# Fitting a helical minibinder to a SnoaL-like protein

How can a helix cover a patch of aromatic and aliphatic side chains while also satisfying the polar and charged groups around it? That is the problem posed by this site on a SnoaL-like domain-containing protein from Acinetobacter.

The target sequence: MTLTDIAICFSTGQFSRIQQHFSETITWEIVGEQRLSGFDQVLKHCQSIEHYFTTVPHEFHIQAIHETGHHVIVQGEAQFHDAKQTSRISACDVYTFNTLIQLVQIQSYCISIQ

The starting binder, 69 residues long: SSLDERERELEEELRELKRELAEAERAFEEDPSEENELEVMRVDGAMWATRRMLSAVRQQKRREAAANQ

Backbone model:
């Protein structure tokens, strides 16, 4: 898998396809809201999210991808469907890899679209 | 503002999910079945989704405040 393939899988919630690429020091942050540190914490959280998405419709539509050096930037729109309305979030997910093609950092910047 | 109201709604939802998580985790500790583990995972995933929406609302509020300066 390329760096871009790994980043796409992460942004689209396909974590089980890419968990072998997680570094031991991986961090995942929803910037300003939540931060997870370490392989075990990130993996457990990914498994919870995959399970949650079997019970609630969601979508992530990729709008742009930018790859430079050991970084990938995925821009897209997340949609969450509830009984009343669709919640729409514009997201910019920044992925940092080490020289062994392992994911070491994910930063997600989110803004509400109304 | 509608963003202030949405933020309060999400904060209340997050508080309720935290209580649900504590209960689900207690149930799993008392009976570590697959069913109880899946419930912990469901609530934890719901909290992630709620935190992401809350982050997005808070960022939009910051942008609107900056635009009004």
């Amino acid at each position: 898998m390329t760096l871009t393939d790994i980043a796409i899988c992460f942004s689209t919630g396909q974590f089980s396809r890419i968990q072998q690429h997680f570094s031991e020091t991986i961090t995942w942050e929803i910037v300003g809201e939540q931060r997870l540190s370490g392989f075990d914490q990130v993996l457990k959280h990914c498994q919870s999210i995959e399970h949650y998405f079997t019970t609630v419709p969601h979508e992530f539509h990729i709008q742009a991808i930018h790859e430079t050096g050991h970084h990938v930037i995925v821009q897209g729109e997340a949609q969450f469907h509830d009984a009343k309305q669709t919640s729409r979030i514009s997201a910019c997910d920044v992925y940092t890899f080490n020289t062994l093609i392992q994911l070491v950092q994910i930063q997600s910047y989110c803004i509400s679209i109304q | 503002s509608s963003l202030d109201e949405r933020e309060r709604e999400l904060e209340e939802e997050l508080r309720e999910l935290k209580r649900e998580l504590a209960e689900a985790e207690r149930a799993f500790e008392e009976d570590p079945s697959e069913e109880n583990e899946l419930e912990v995972m469901r609530v934890d995933g719901a909290m992630w989704a709620t935190r992401r929406m809350l982050s997005a609302v808070r960022q939009q509020k910051r942008r609107e405040a900056a635009a009004n300066q």

Every structure and outcome here reflects a computed prediction of the interface, and none comes from a laboratory measurement. Each candidate is made from the best design so far, the incumbent, and compared with it.

## Along the binder's second helix

What does Q60W do? The candidate is inferior by the score. Binder Gln60 rests against target Ile111, whereas with tryptophan the binder has no reliably predicted position. A hydrophobic neighbour might seem to invite an indole ring, but there may be too little room for one.

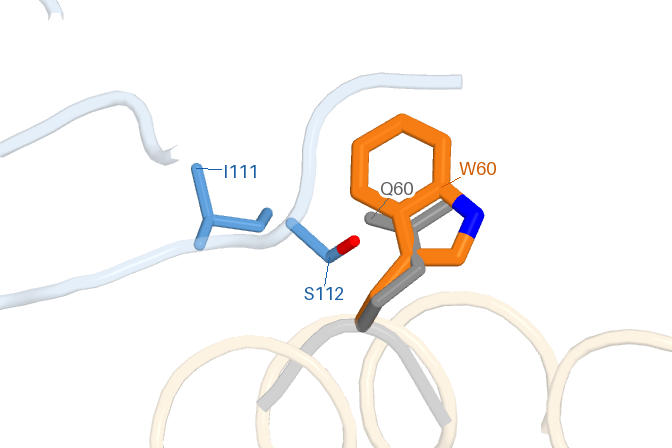
Q60W near target Ile111 and Ser112, with the old side chain gray, the new one orange and target residues blue. Throughout, dashed lines are the polar contacts of just the one model drawn; the discussion ignores those that don't recur across predictions.

And how does tryptophan fare in G45W? By the score it is far inferior. Binder Gly45 only grazes target Ser48, Ile49 and Tyr52, and the mutant's placement is uncertain. Glycine's sparse contacts need not mean an empty pocket: the helix probably passes too close here to admit a large side chain.

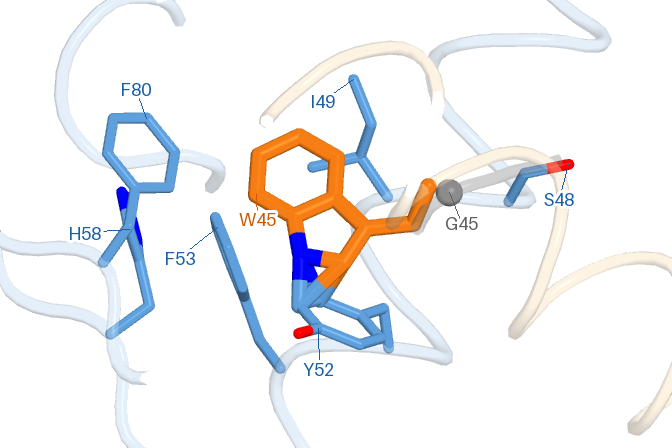
G45W among target Ser48, Ile49, Tyr52 and Phe53.

What follows from removing a methyl group with A56G? This candidate is superior by the score and becomes the incumbent. Binder Ala56 touches target Ile89, Cys110, Ile111 and Ser112. Glycine gives up that packing but keeps the backbone-to-backbone hydrogen bond with Ser112, while binder Gln59 gains contact with target Ile111. The smaller residue may let the helix settle better against the target's strand.

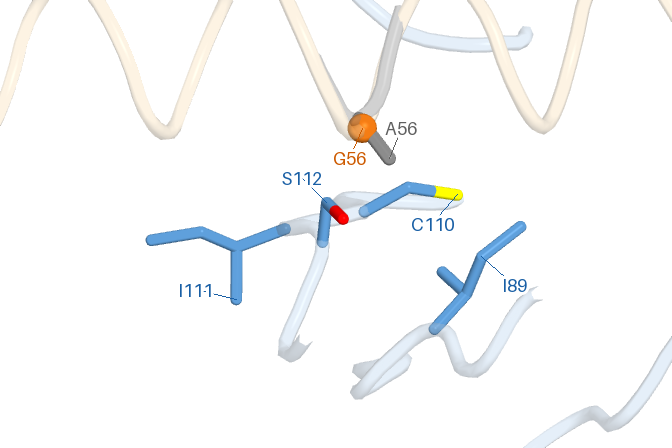
A56G beside target Ile89, Cys110, Ile111 and Ser112.

## Around target Ser87

How does R6V, on the binder's first helix, compare? It is far inferior by the score. Binder Arg6 hydrogen-bonds to target Ser87, while valine, short and nonpolar, makes no lasting contact. Binder Trp48 also loses target Phe80, which suggests that the arginine helps position more than its own helix.

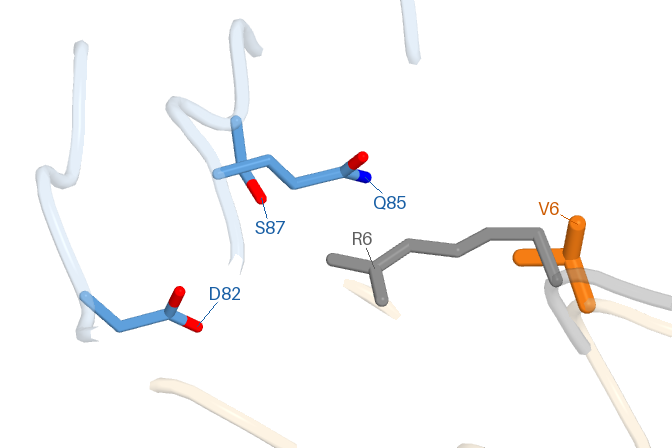
R6V with target Asp82, Gln85 and Ser87.

What about E13R+M53I? The pair is superior by the score, and both mutations join A56G in the incumbent. Binder position 13 has no stable target contact before or after. Binder Met53 lies against target Phe80, Ser87 and Ile89, and the shorter, branched isoleucine keeps the first two. Meanwhile binder Arg52 gains a salt bridge to target Asp93. That charge pair may explain the gain, but neither mutation can be credited alone.

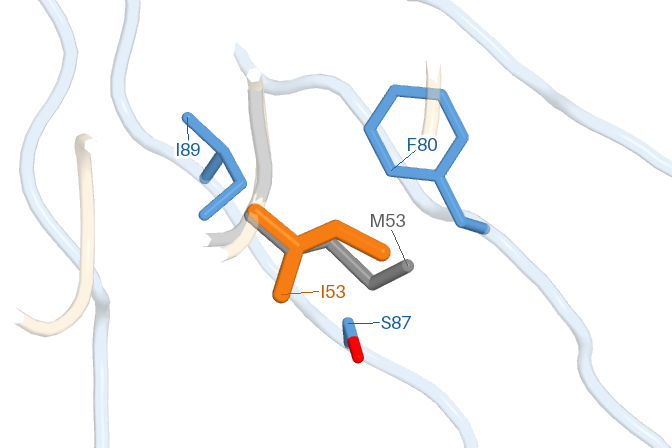
M53I against target Phe80, Ser87 and Ile89.

## The aromatic patch and its polar borders

Does a ring suit the binder in R42Y? The result is inferior by the score. Binder Arg42 only brushes target His51, Tyr52 and Thr55, while tyrosine packs against Tyr52. The added packing does not explain the decline, and it shows that a new contact is no guarantee of progress.

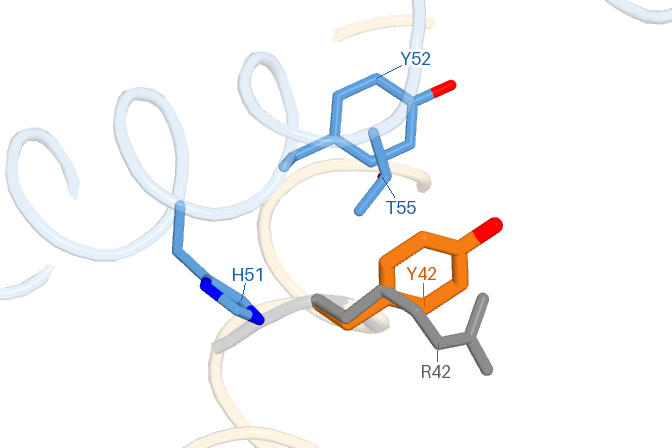
R42Y near target His51, Tyr52 and Thr55.

Where does W48V+Q59R stand? It proves far inferior to the incumbent by the score. Binder Trp48 nestles among target Trp28, Ile49, Phe53 and Phe80, and binder Gln59 leans on target Ile111. After the mutations, no dependable arrangement emerges. Valine probably cannot fill the space that the indole occupies, although Q59R may share the blame.

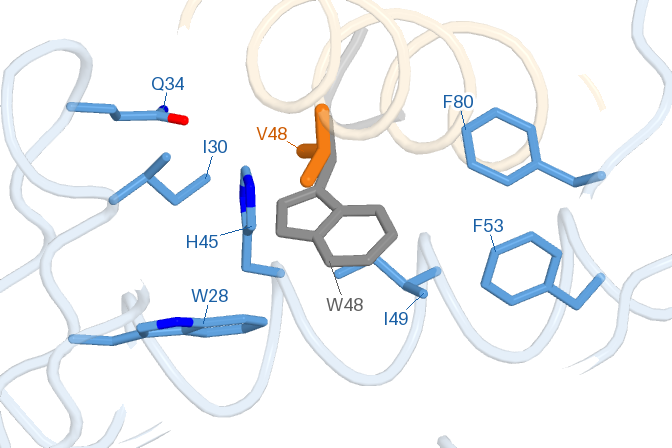
W48V amid target Trp28, Ile30, Ile49, Phe53 and Phe80.

What happens when two arginines become asparagines in R6N+R58N? By the score, the candidate is inferior. Binder Arg6 loses its hydrogen bonds to target Gln85 and Ser87, and the salt bridge from binder Arg58 to target Glu33 dwindles to a glancing touch. Elsewhere, binder Gln59 gains target Cys110 and binder Arg63 leaves target Ile111. Asparagine is polar but presumably lacks the reach or charge needed, though the two effects cannot be separated.

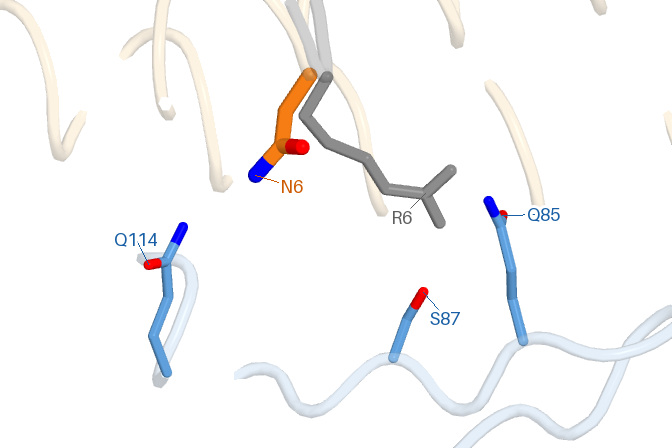
R6N with target Gln85, Ser87 and Gln114.

How does the same exchange play out in R42N? It too is inferior by the score. Binder Asn42 forms a hydrogen bond to target Thr55, which the arginine merely skims. As with tyrosine, a better-defined contact comes with a poorer result, so the contacts leave the preference for arginine unexplained.

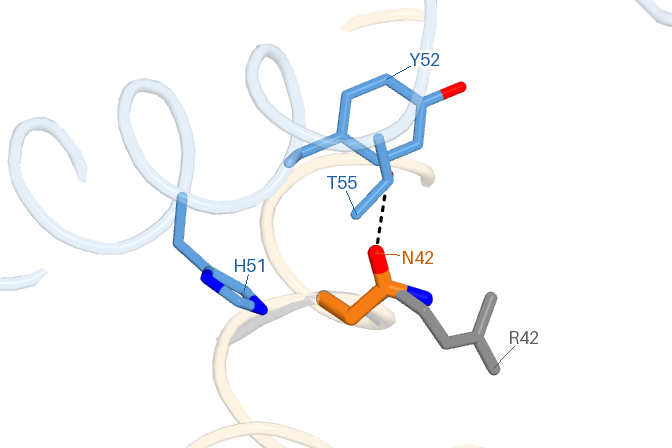
R42N beside target His51, Tyr52 and Thr55.

What is the effect of R58D+R63G? The score places this pair as inferior. Binder Asp58 sets a negative charge near target Glu33, where arginine offers a salt bridge, and binder Gly63 loses the arginine's contact with target Ile111. Binder Gln59 again picks up target Cys110. Charge repulsion, lost packing and glycine's tendency to loosen a helix could each contribute.

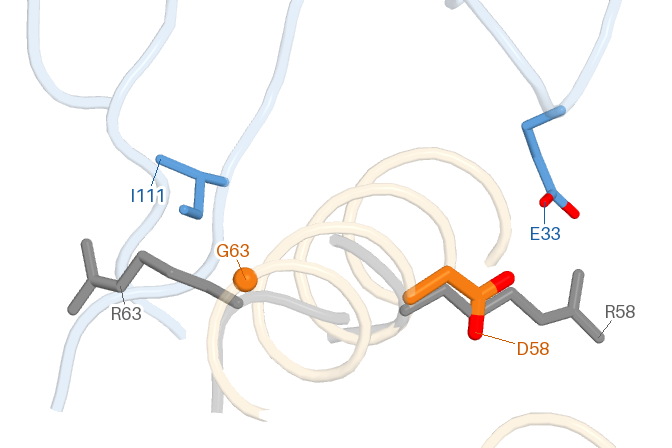
R58D+R63G with target Glu33 and Ile111.

## Facing the target's helix

How does a flexible side chain do in G45M? The candidate is far inferior by the score. The light contact of binder Gly45 with target Ser48, Ile49 and Tyr52 gives way to a complex that cannot be modelled with confidence. Pliable methionine fares like rigid tryptophan, which strengthens the inference that bulk itself is the obstacle.

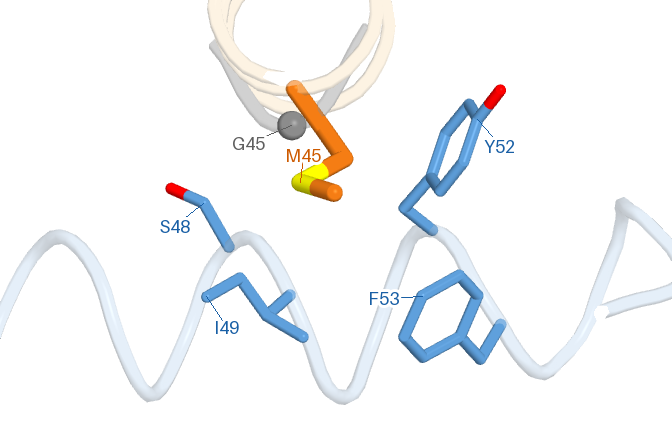
G45M among target Ser48, Ile49, Tyr52 and Phe53.

What does L38H change? It makes the design inferior by the score. At binder position 38, both leucine and histidine lie against target His51 and hydrogen-bond to it through the backbone. The contacts therefore offer no explanation, though a nonpolar side chain may simply suit that ring better.

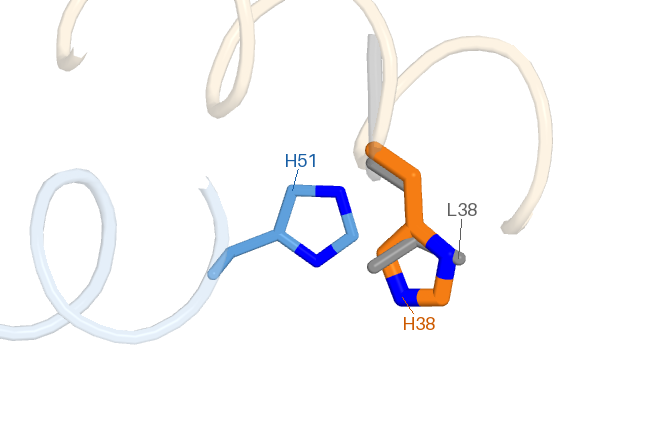
L38H next to target His51.

## Toward the binder's two ends

How is leucine received in R6L? By the score, this candidate is far inferior. The hydrogen bonds from binder Arg6 to target Gln85 and Ser87 vanish, and binder Gln59 and Arg63 both lose target Ile111. A new salt bridge between binder Arg13 and target Asp82 evidently does not compensate. Valine, asparagine and leucine all fail to hold contact from position 6, suggesting a need for both length and hydrogen-bond donors.

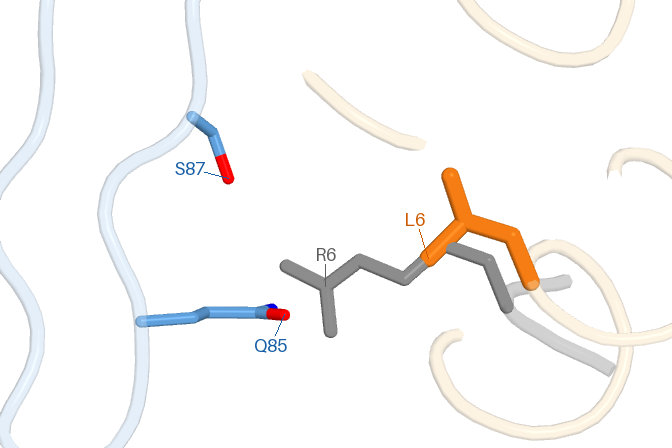
R6L with target Gln85 and Ser87.

What comes of N68Q? Candidate and incumbent are about level by the score, so the incumbent stays. Neither amide at binder position 68 keeps in touch with the target, and an extra methylene there probably has little to influence.

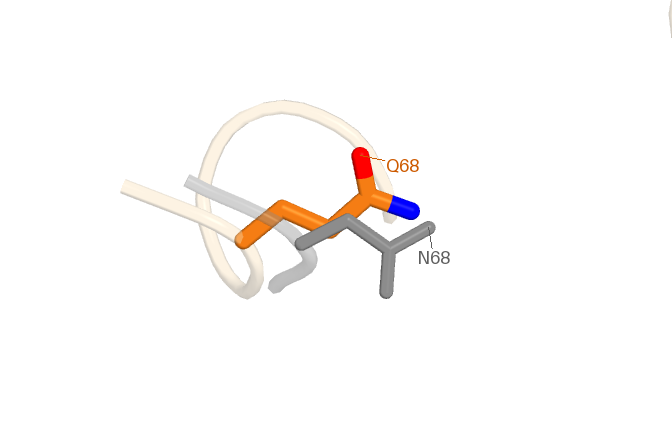
N68Q, with no target residue close enough to be drawn.

## The flanks at target His51 and Glu33

How does L38H+M41F turn out? The combination is far inferior by the score. In the incumbent, binder Leu38 meets target His51 and binder Met41 lies across target Gln47, Ser48 and His51; the double mutant has no trustworthy placement. L38H alone costs less, so the stiff phenylalanine probably adds to the harm, either by itself or together with the histidine.

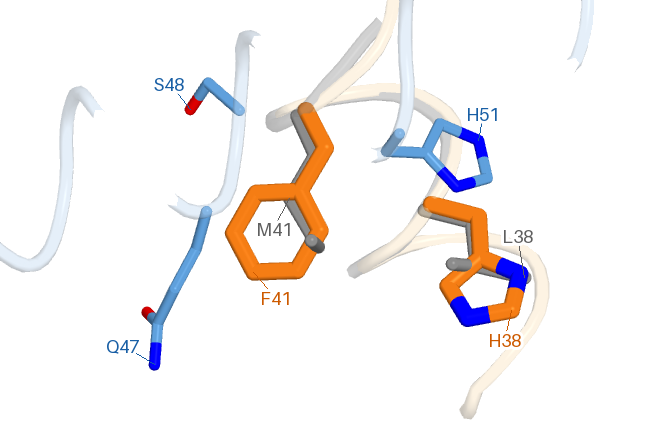
L38H+M41F against target Gln47, Ser48 and His51.

What does dropping a hydroxyl in S55A bring? The candidate is superior by the score and takes over as incumbent. Binder Ala55 sits against target Glu33 just as the serine does, and binder Arg51 now touches Glu33 too. Serine's starting hydrogen bond to the backbone of target Val31 is already absent before this mutation, so alanine may shed an idle polar group while steadying the helix.

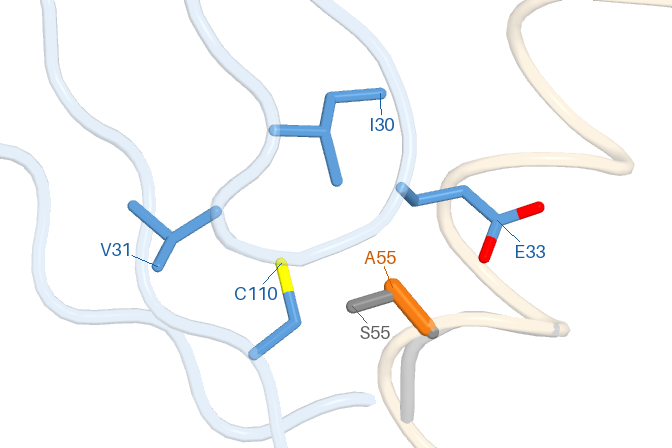
S55A near target Ile30, Val31, Glu33 and Cys110.

## The whole interface

The best design carries E13R+M53I+S55A+A56G. It is far superior to the start by the score, and its interface is predicted with confidence.

Its sequence: SSLDERERELEERLRELKRELAEAERAFEEDPSEENELEVMRVDGAMWATRRILAGVRQQKRREAAANQ

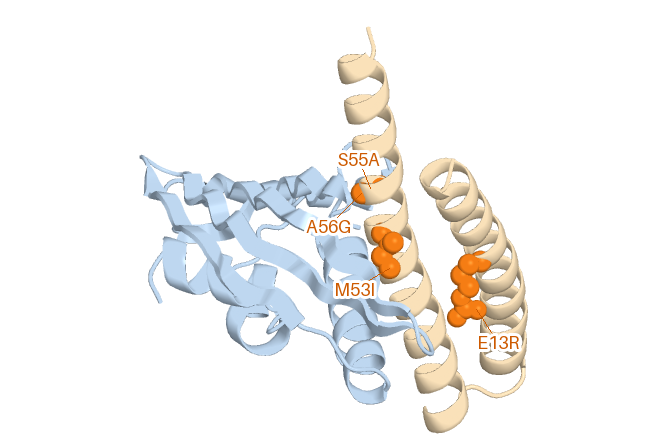
The final complex, with the target pale blue, the binder pale orange and the side chains that differ from the start as orange spheres.

What, then, does this target want? The predictions favor a hydrophobic centre, with a large aromatic at binder position 48 among target Trp28, Ile30, Ile49, Phe53 and Phe80, and binder Ile53 also against Phe80. Binder Leu38 and Met41 supply nonaromatic packing along the target's helix. Small residues are favored at binder Gly45, Ala55 and Gly56, the last of which hydrogen-bonds to the backbone of target Ser112.

Around that centre, the predictions favor long polar side chains. Binder Arg6 reaches target Gln85 and Ser87, while binder Arg52 and Arg58 pair with target Asp93 and Glu33 respectively. Binder Gln59, Gln60 and Arg63 cover target Ile111. Binder Asp44 hydrogen-bonds to target His45 and Ser48, though no candidate tests it.

On the binder, the predictions argue against bulk at position 45, tryptophan at 60, nonpolar residues at 6, histidine at 38, and tyrosine or asparagine at 42. Less directly, since the evidence comes from paired mutations, they also discourage a small residue at 48, phenylalanine at 41 and a negative charge at 58.